# Design review: a minibinder against Micrococcales MutT

This site on the DNA mismatch repair protein MutT from Micrococcales poses a mixed chemical problem. Leucines and valines on its strands and loops form a nonpolar surface, bordered by polar residues and arginines. A binder has to fit against both kinds of surface, and the candidate here is a largely helical minibinder of 65 residues.

Target sequence: MTGSTRLRLRAAAVAVRDDDVLLVLRERDGRRYAVLPGGGVEEGETPQQACLRELREETGLDGTVVALLPVGLDRQEPALYLHVEAGPGAPELAGDAPEQGRATPTNRYRPTWVPVDDLGAVGLVPPLAVEAVRMAVSAGRSPEAEPAPSARSPR

Starting binder: GLDKAEAFAIIIPVMEEFIKDPRELARLVDWAYRKLIEPGPEDDEEDRREMRRALRRFRRRLRRR

A model of the two together, with the target as the first chain:
Amino acid sequence: MTGSTRLRLRAAAVAVRDDDVLLVLRERDGRRYAVLPGGGVEEGETPQQACLRELREETGLDGTVVALLPVGLDRQEPALYLHVEAGPGAPELAGDAPEQGRATPTNRYRPTWVPVDDLGAVGLVPPLAVEAVRMAVSAGRSPEAEPAPSARSPR
Amino acid sequence: GLDKAEAFAIIIPVMEEFIKDPRELARLVDWAYRKLIEPGPEDDEEDRREMRRALRRFRRRLRRR
């Protein structure tokens, strides 16, 4: 054992439907941006499980992981981007009971379907998330397409 | 948090599940190893050897599939 740096491996859900993508719009300290649903992989959990758990917590939707989007790994904040088919229903932030008032007044979350042409306008971060959404949209436009060679997207 | 070897061990099964071409899978696992286990040569030689052995074991398993 050599005291290696501890990491938080994240798993993010890329759910695309009719040229929209499911994002969580955030307001933090007066700034507005968007992220994919997702979070850290817990001990004893697979990345697929973490992805779907976070999807349910942040959007209220169930889903099924259908593919890995191999857009690369960030050396400092590694994340897997998983293509998800989201279940039916309108997205809602789960759990808003008064005892759960853990969200601060300046740190809000809103799950929303956003047109893929608007990723820049909503400020989707990080850049690999943008690449993942674009990869998923391309796959959705050709549903019976053969597996693409992912080695051409090293990042 | 996870250490880097644990994170790498978690990533491999995901890649195996969704990437069917064994050459593509091998390239992506090698790539993930380099990105994730990046710290320099001053790292403990034993750790580097252990991780390299794990990678060889994975490659051997790939060829048997």
């Amino acid at each position: 054992m050599t005291g290696s740096t501890r990491l938080r491996l994240r798993a993010a859900a890329v759910a695309v439907r009719d040229d929209d993508v499911l994002l969580v719009l955030r307001e933090r300290d007066g700034r507005r941006y968007a992220v994919l649903p997702g979070g850290g992989v817990e001990e004893g959990e697979t990345p697929q499980q973490a992805c779907l758990r976070e999807l349910r917590e942040e959007t209220g939707l169930d889903g099924t992981v259908v593919a890995l989007l191999p857009v690369g790994l960030d050396r400092q904040e590694p994340a897997l981007y998983l293509h998800v088919e989201a279940g039916p229903g309108a997205p809602e932030l789960a759990g808003d009971a008064p005892e759960q008032g853990r969200a601060t007044p300046t740190n809000r979350y809103r799950p929303t379907w956003v047109p893929v042409d608007d990723l820049g306008a909503v400020g989707l971060v990080p850049p690999l998330a943008v690449e993942a959404v674009r990869m998923a949209v391309s796959a959705g436009r050709s549903p019976e397409a053969e597996p693409a060679p992912s080695a051409r997207s090293p990042r | 948090g996870l250490d880097k070897a644990e994170a790498f061990a978690i990533i491999i099964p995901v890649m195996e599940e969704f990437i069917k071409d064994p050459r593509e899978l091998a390239r992506l696992v090698d790539w993930a190893y380099r990105k994730l286990i990046e710290p320099g040569p001053e790292d403990d030689e034993e750790d580097r050897r252990e991780m390299r052995r794990a990678l060889r074991r994975f490659r051997r398993r790939l060829r048997r599939r």

All structures and outcomes here are computed, and none has been confirmed by experiment. Each mutant carries one swap and is compared with the reference, the best design up to that point.

## The strand surface and the R75 loop

F18W, in the binder's first helix, ranks lower than the starting design. The phenylalanine lies across target strand residues V65, V66, A67 and L68, whereas the tryptophan mutant cannot be placed reliably on the target. The larger ring may not fit this surface, and F18 stays.

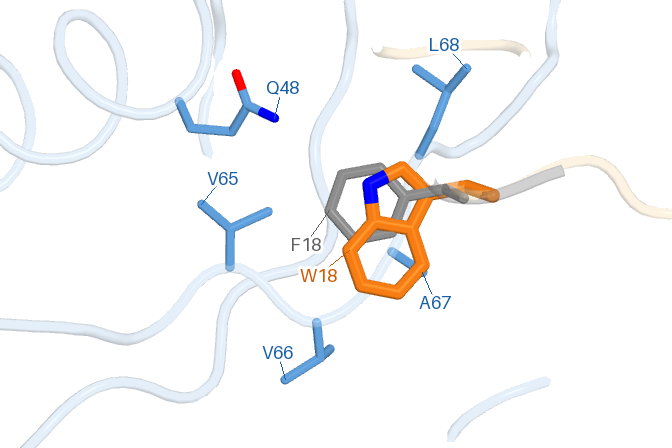
F18W beside target Q48 and V65 to L68, with the old side chain in gray, the new one in orange and target residues in blue. These views use one predicted model apiece and draw its polar contacts as dashes; the text follows the consensus of the predictions, so the two can differ.

K35D, in the second helix, leaves predicted binding about the same. The lysine holds its positive charge near target R75, while the aspartate makes a hydrogen bond with that arginine involving the backbone. Removing a like-charge pair sounds useful, but it brings no clear gain and the reference keeps K35.

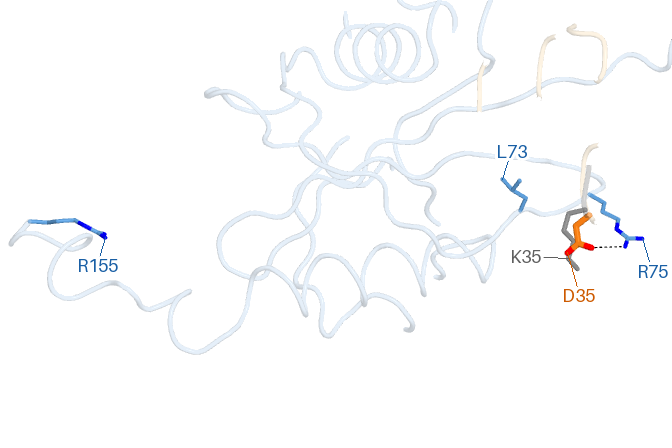
K35D with target L73, R75 and R155.

F18L is predicted to weaken binding. The ring that covers target V65 to L68 is gone, and again no trustworthy pose emerges. Since both a larger aromatic and a smaller aliphatic side chain fall short, the position probably depends on the particular size and flat shape of phenylalanine, which is retained.

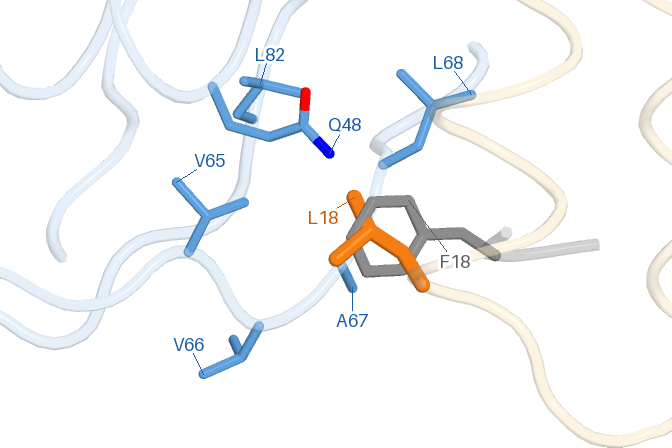
F18L with target Q48, V65 to L68 and L82.

With V14I, a turn earlier in the first helix, the modelled interface deteriorates. Valine nestles against target P47 and L80, but the mutant's placement is too uncertain to give new contacts. There may be little room for an extra carbon here, and the swap is dropped.

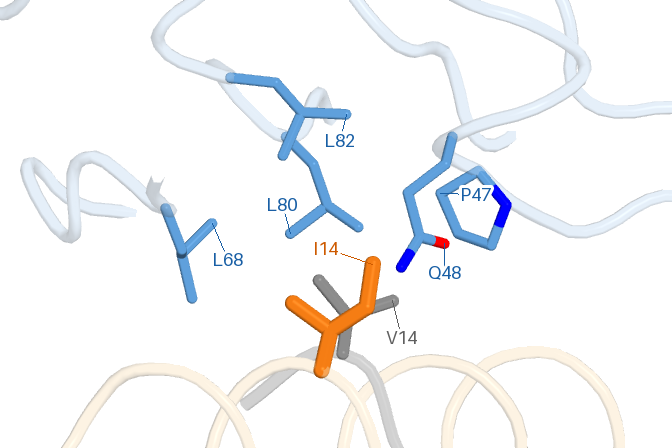
V14I among target P47, Q48, L68, L80 and L82.

P39D, in the loop after the second helix, ranks higher and becomes the reference. Proline has no consistent partner on the target, while aspartate just grazes target R75. An acid near an arginine is plausibly favorable, though with so light a contact, freeing the loop from proline's rigidity could matter as much.

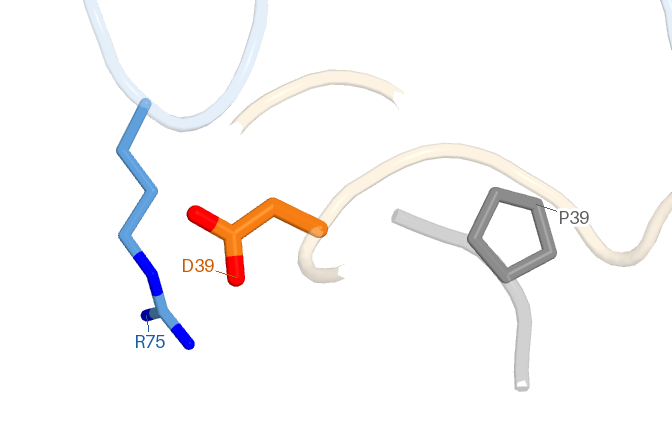
P39D near target R75, with the old binder laid onto the new pose.

## The target's N-terminal segment and the interface rim

A7I, in the first helix, is predicted to strengthen binding and is carried forward. Alanine scarcely reaches target L7 and L9, whereas isoleucine rests against both, and binder I11 gains a contact with target L73. The likely explanation is that the larger side chain fills a gap and shields the two leucines from water.

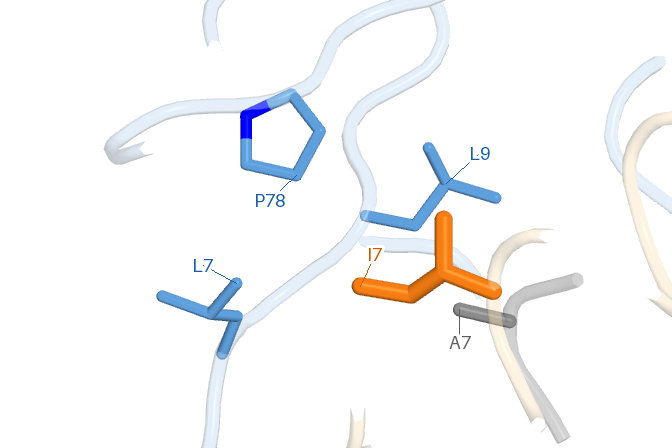
A7I with target L7, L9 and P78.

G40Q ranks level with the reference. The binder's loop glycine makes no lasting contact, and glutamine only brushes target T5 and R75. Such glancing contacts seem to add little, so G40 remains.

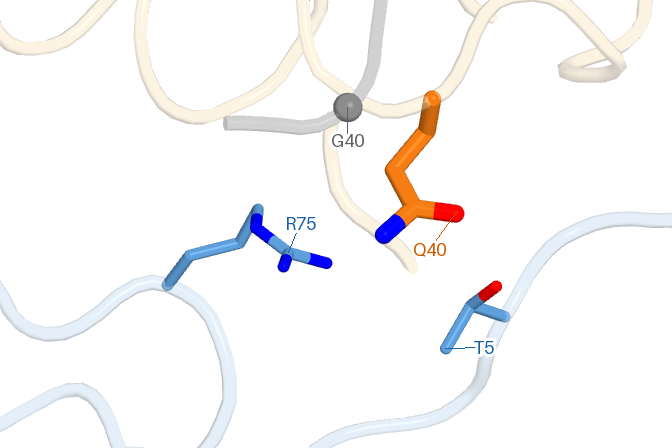
G40Q with target T5 and R75.

Predicted binding is essentially unchanged by E24L, in the second helix. Although E24 meets target S150 in the starting model, it has no stable partner in the current reference, and leucine finds none either. A nonpolar side chain presumably offers nothing without a surface to bury against, and the swap is set aside.

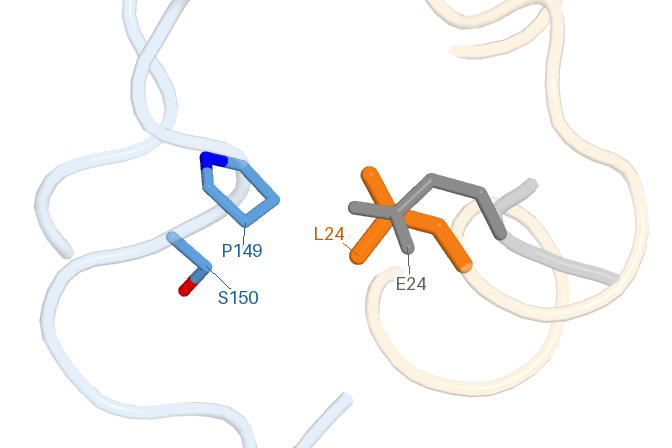
E24L with target P149 and S150.

K4P, at the beginning of the first helix, makes no appreciable difference to the ranking. Lysine sits near the like charge of target R75, while proline leans on target T5. Proline is often tolerated in the first turn of a helix, which may explain why it costs nothing here. The reference keeps K4.

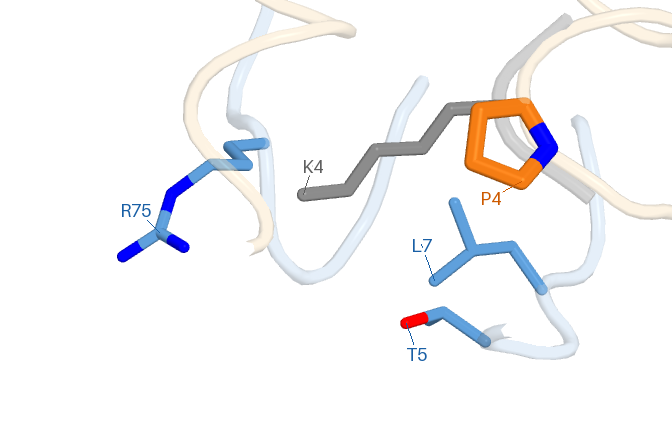
K4P with target T5, L7 and R75.

## The second helix and the target loop around L73

L36R ranks far lower and is discarded. Both leucine and arginine lie against target L73, but in the mutant binder D39 loses its contact with target R75. A reasonable inference is that the swap puts a positive charge in a nonpolar spot, close to a target arginine, and disturbs the adjoining binder loop. A contact can persist even when its chemistry is poorly matched.

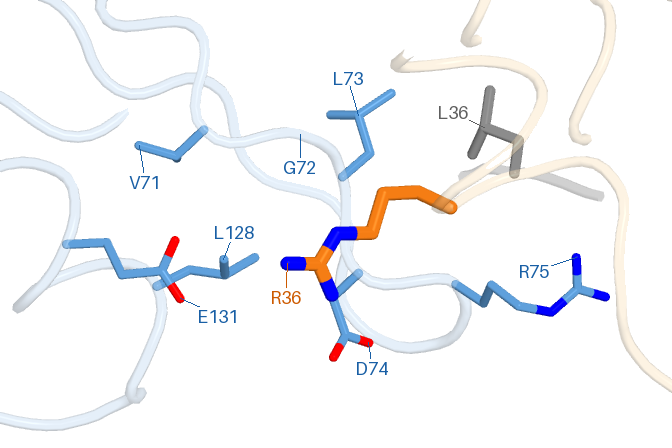
L36R with target V71 to R75, L128 and E131, the old binder being laid onto the new pose.

With W31K the modelled interface improves greatly, and this mutant becomes the reference. Tryptophan presses against target V71 and G72, whereas lysine has no regular contact with the target. The contacts alone do not explain the gain. Perhaps the bulky ring hinders the seating of the second helix, while a flexible lysine can turn toward solvent.

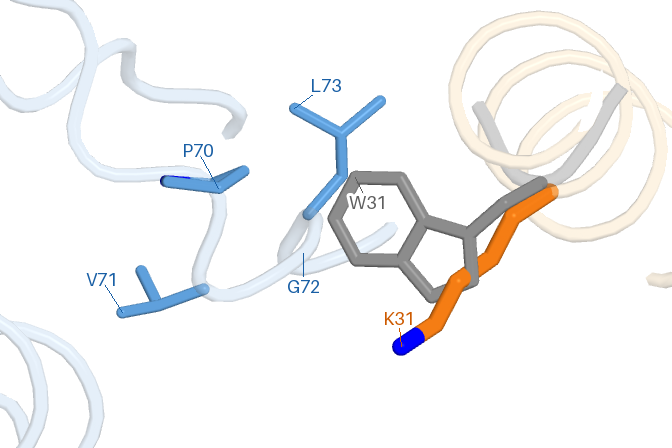
W31K beside target P70, V71, G72 and L73.

## The N-terminal edge around target R6

Predicted binding is stronger with D3T, in the binder's opening loop, and the swap is kept. Aspartate forms a salt bridge with target R6, while threonine only skims target S4, T5 and R6. Elsewhere, binder I11 gains a contact with target L9, and binder E38 a salt bridge with target R75. The benefit may therefore come from a small resettling of the whole binder.

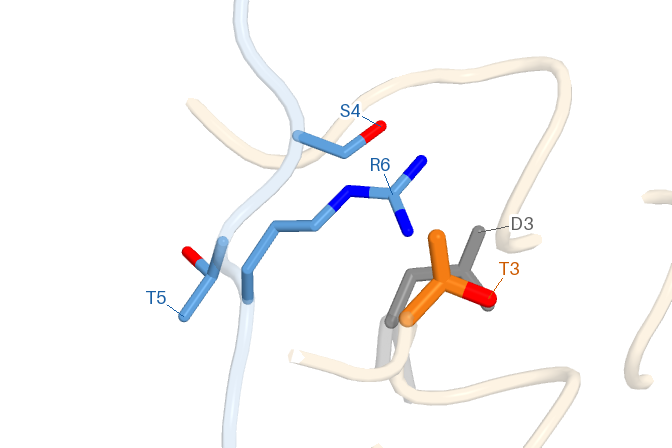
D3T with target S4, T5 and R6.

E6K, in the first helix, ranks about the same and is not adopted. The glutamate's salt bridge with target R6 disappears and lysine finds no replacement, but binder T3 settles against target R6 and binder K4 against target L7. Those contacts may compensate, or the salt bridge may contribute little to begin with.

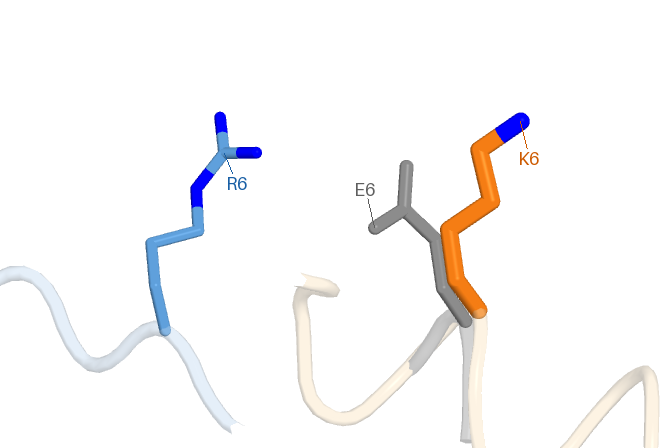
E6K with target R6.

## The first helix face and the charged flank

I10T leaves the modelled interface about as favorable as before. Threonine meets target L9 and P47 just as isoleucine does. Both side chains branch at the beta carbon, and that shared shape may be enough at this position. The reference retains I10.

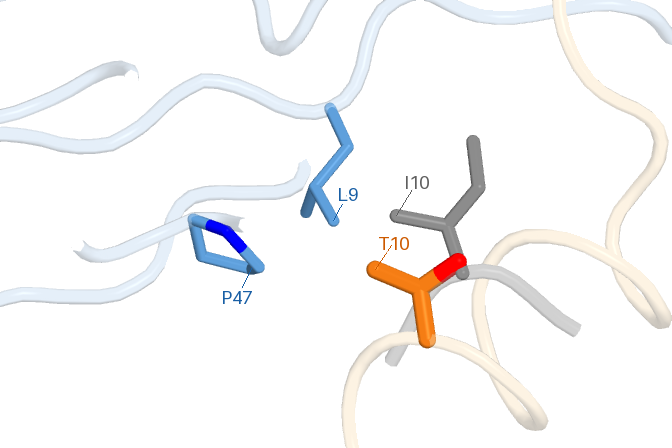
I10T with target L9 and P47.

The ranking also holds steady with E38R, in the loop after the second helix. A salt bridge with target R75 gives way to two neighboring positive charges, so the contacts would suggest a penalty that does not appear. Water may screen this pair. E38 stays in place.

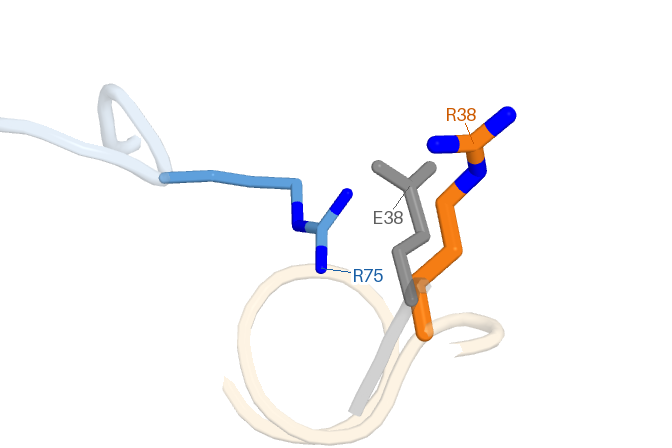
E38R with target R75.

V14T has no clear effect on predicted binding and is not taken up. Threonine keeps valine's contacts with target P47 and L80 but not with Q48. Binder K4 gains target L7, while binder I11 loses target L9 and binder I19 loses target L68. Threonine is close to valine in size, so together with V14I, tested on an earlier reference, this suggests that volume matters more here than strict hydrophobicity.

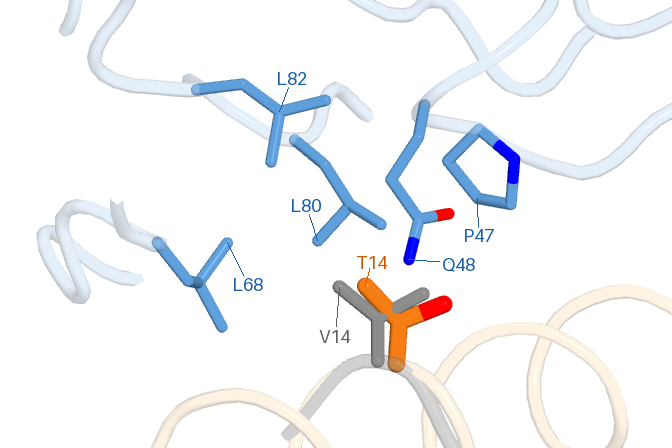
V14T among target P47, Q48, L68, L80 and L82.

I11Y ranks worse, leaving the reference as it is. Isoleucine sits among target L9, L73 and L80; tyrosine keeps the latter two but trades L9 for L68. Binder I7 picks up target P78 and binder D44 picks up target G3, while binder F18, I19 and K35 lose target Q48, L68 and R75, respectively. Such widespread changes suggest that the large ring pushes the binder into a less favorable seat.

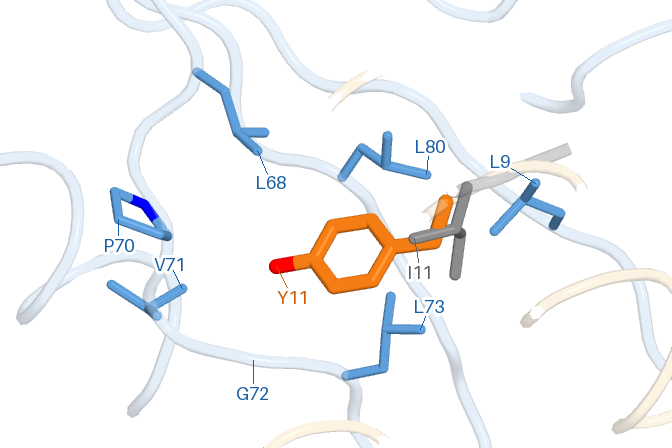
I11Y with target L9, L68, P70 to L73 and L80.

## The interface as a whole

The best design combines A7I, D3T, W31K and P39D. It ranks far higher than the start, and its interface is predicted with confidence.

Final binder: GLTKAEIFAIIIPVMEEFIKDPRELARLVDKAYRKLIEDGPEDDEEDRREMRRALRRFRRRLRRR

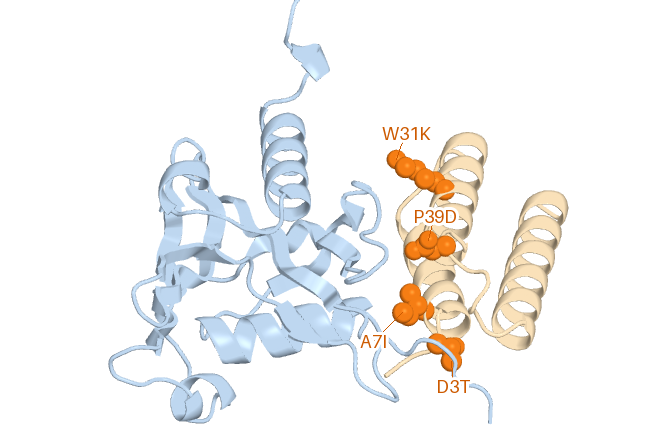
The final complex, with the target in pale blue, the binder in pale orange and side chains that differ from the start as orange spheres.

The predictions favor a closely fitted, mostly nonpolar face on the binder's first helix. Position 7 does better with isoleucine than alanine against target L7 and L9, and position 11 with isoleucine than tyrosine among target L9, L73 and L80. Position 14 suits a small branched side chain, valine or threonine, against target P47 and L80, and position 10 accepts isoleucine or threonine. At position 18, phenylalanine is preferred over target V65 to L68.

On the second helix, the models favor leucine over arginine at position 36, beside target L73, and lysine over tryptophan at position 31. In the loops they prefer threonine at position 3 and aspartate at position 39, which forms a salt bridge with target R75 in the final model. The backbone hydrogen bond from binder L2 to target L7 and the hydrogen bond from binder E17 to target Q48 appear in both the starting and final models, though no swap tests them.

The predictions argue against extra bulk at binder positions 11, 14 and 18, leucine at 18, tryptophan at 31 and arginine at 36. They give little weight to the individual salt bridges of binder E6 and E38, since either charge can be reversed without a clear change in rank.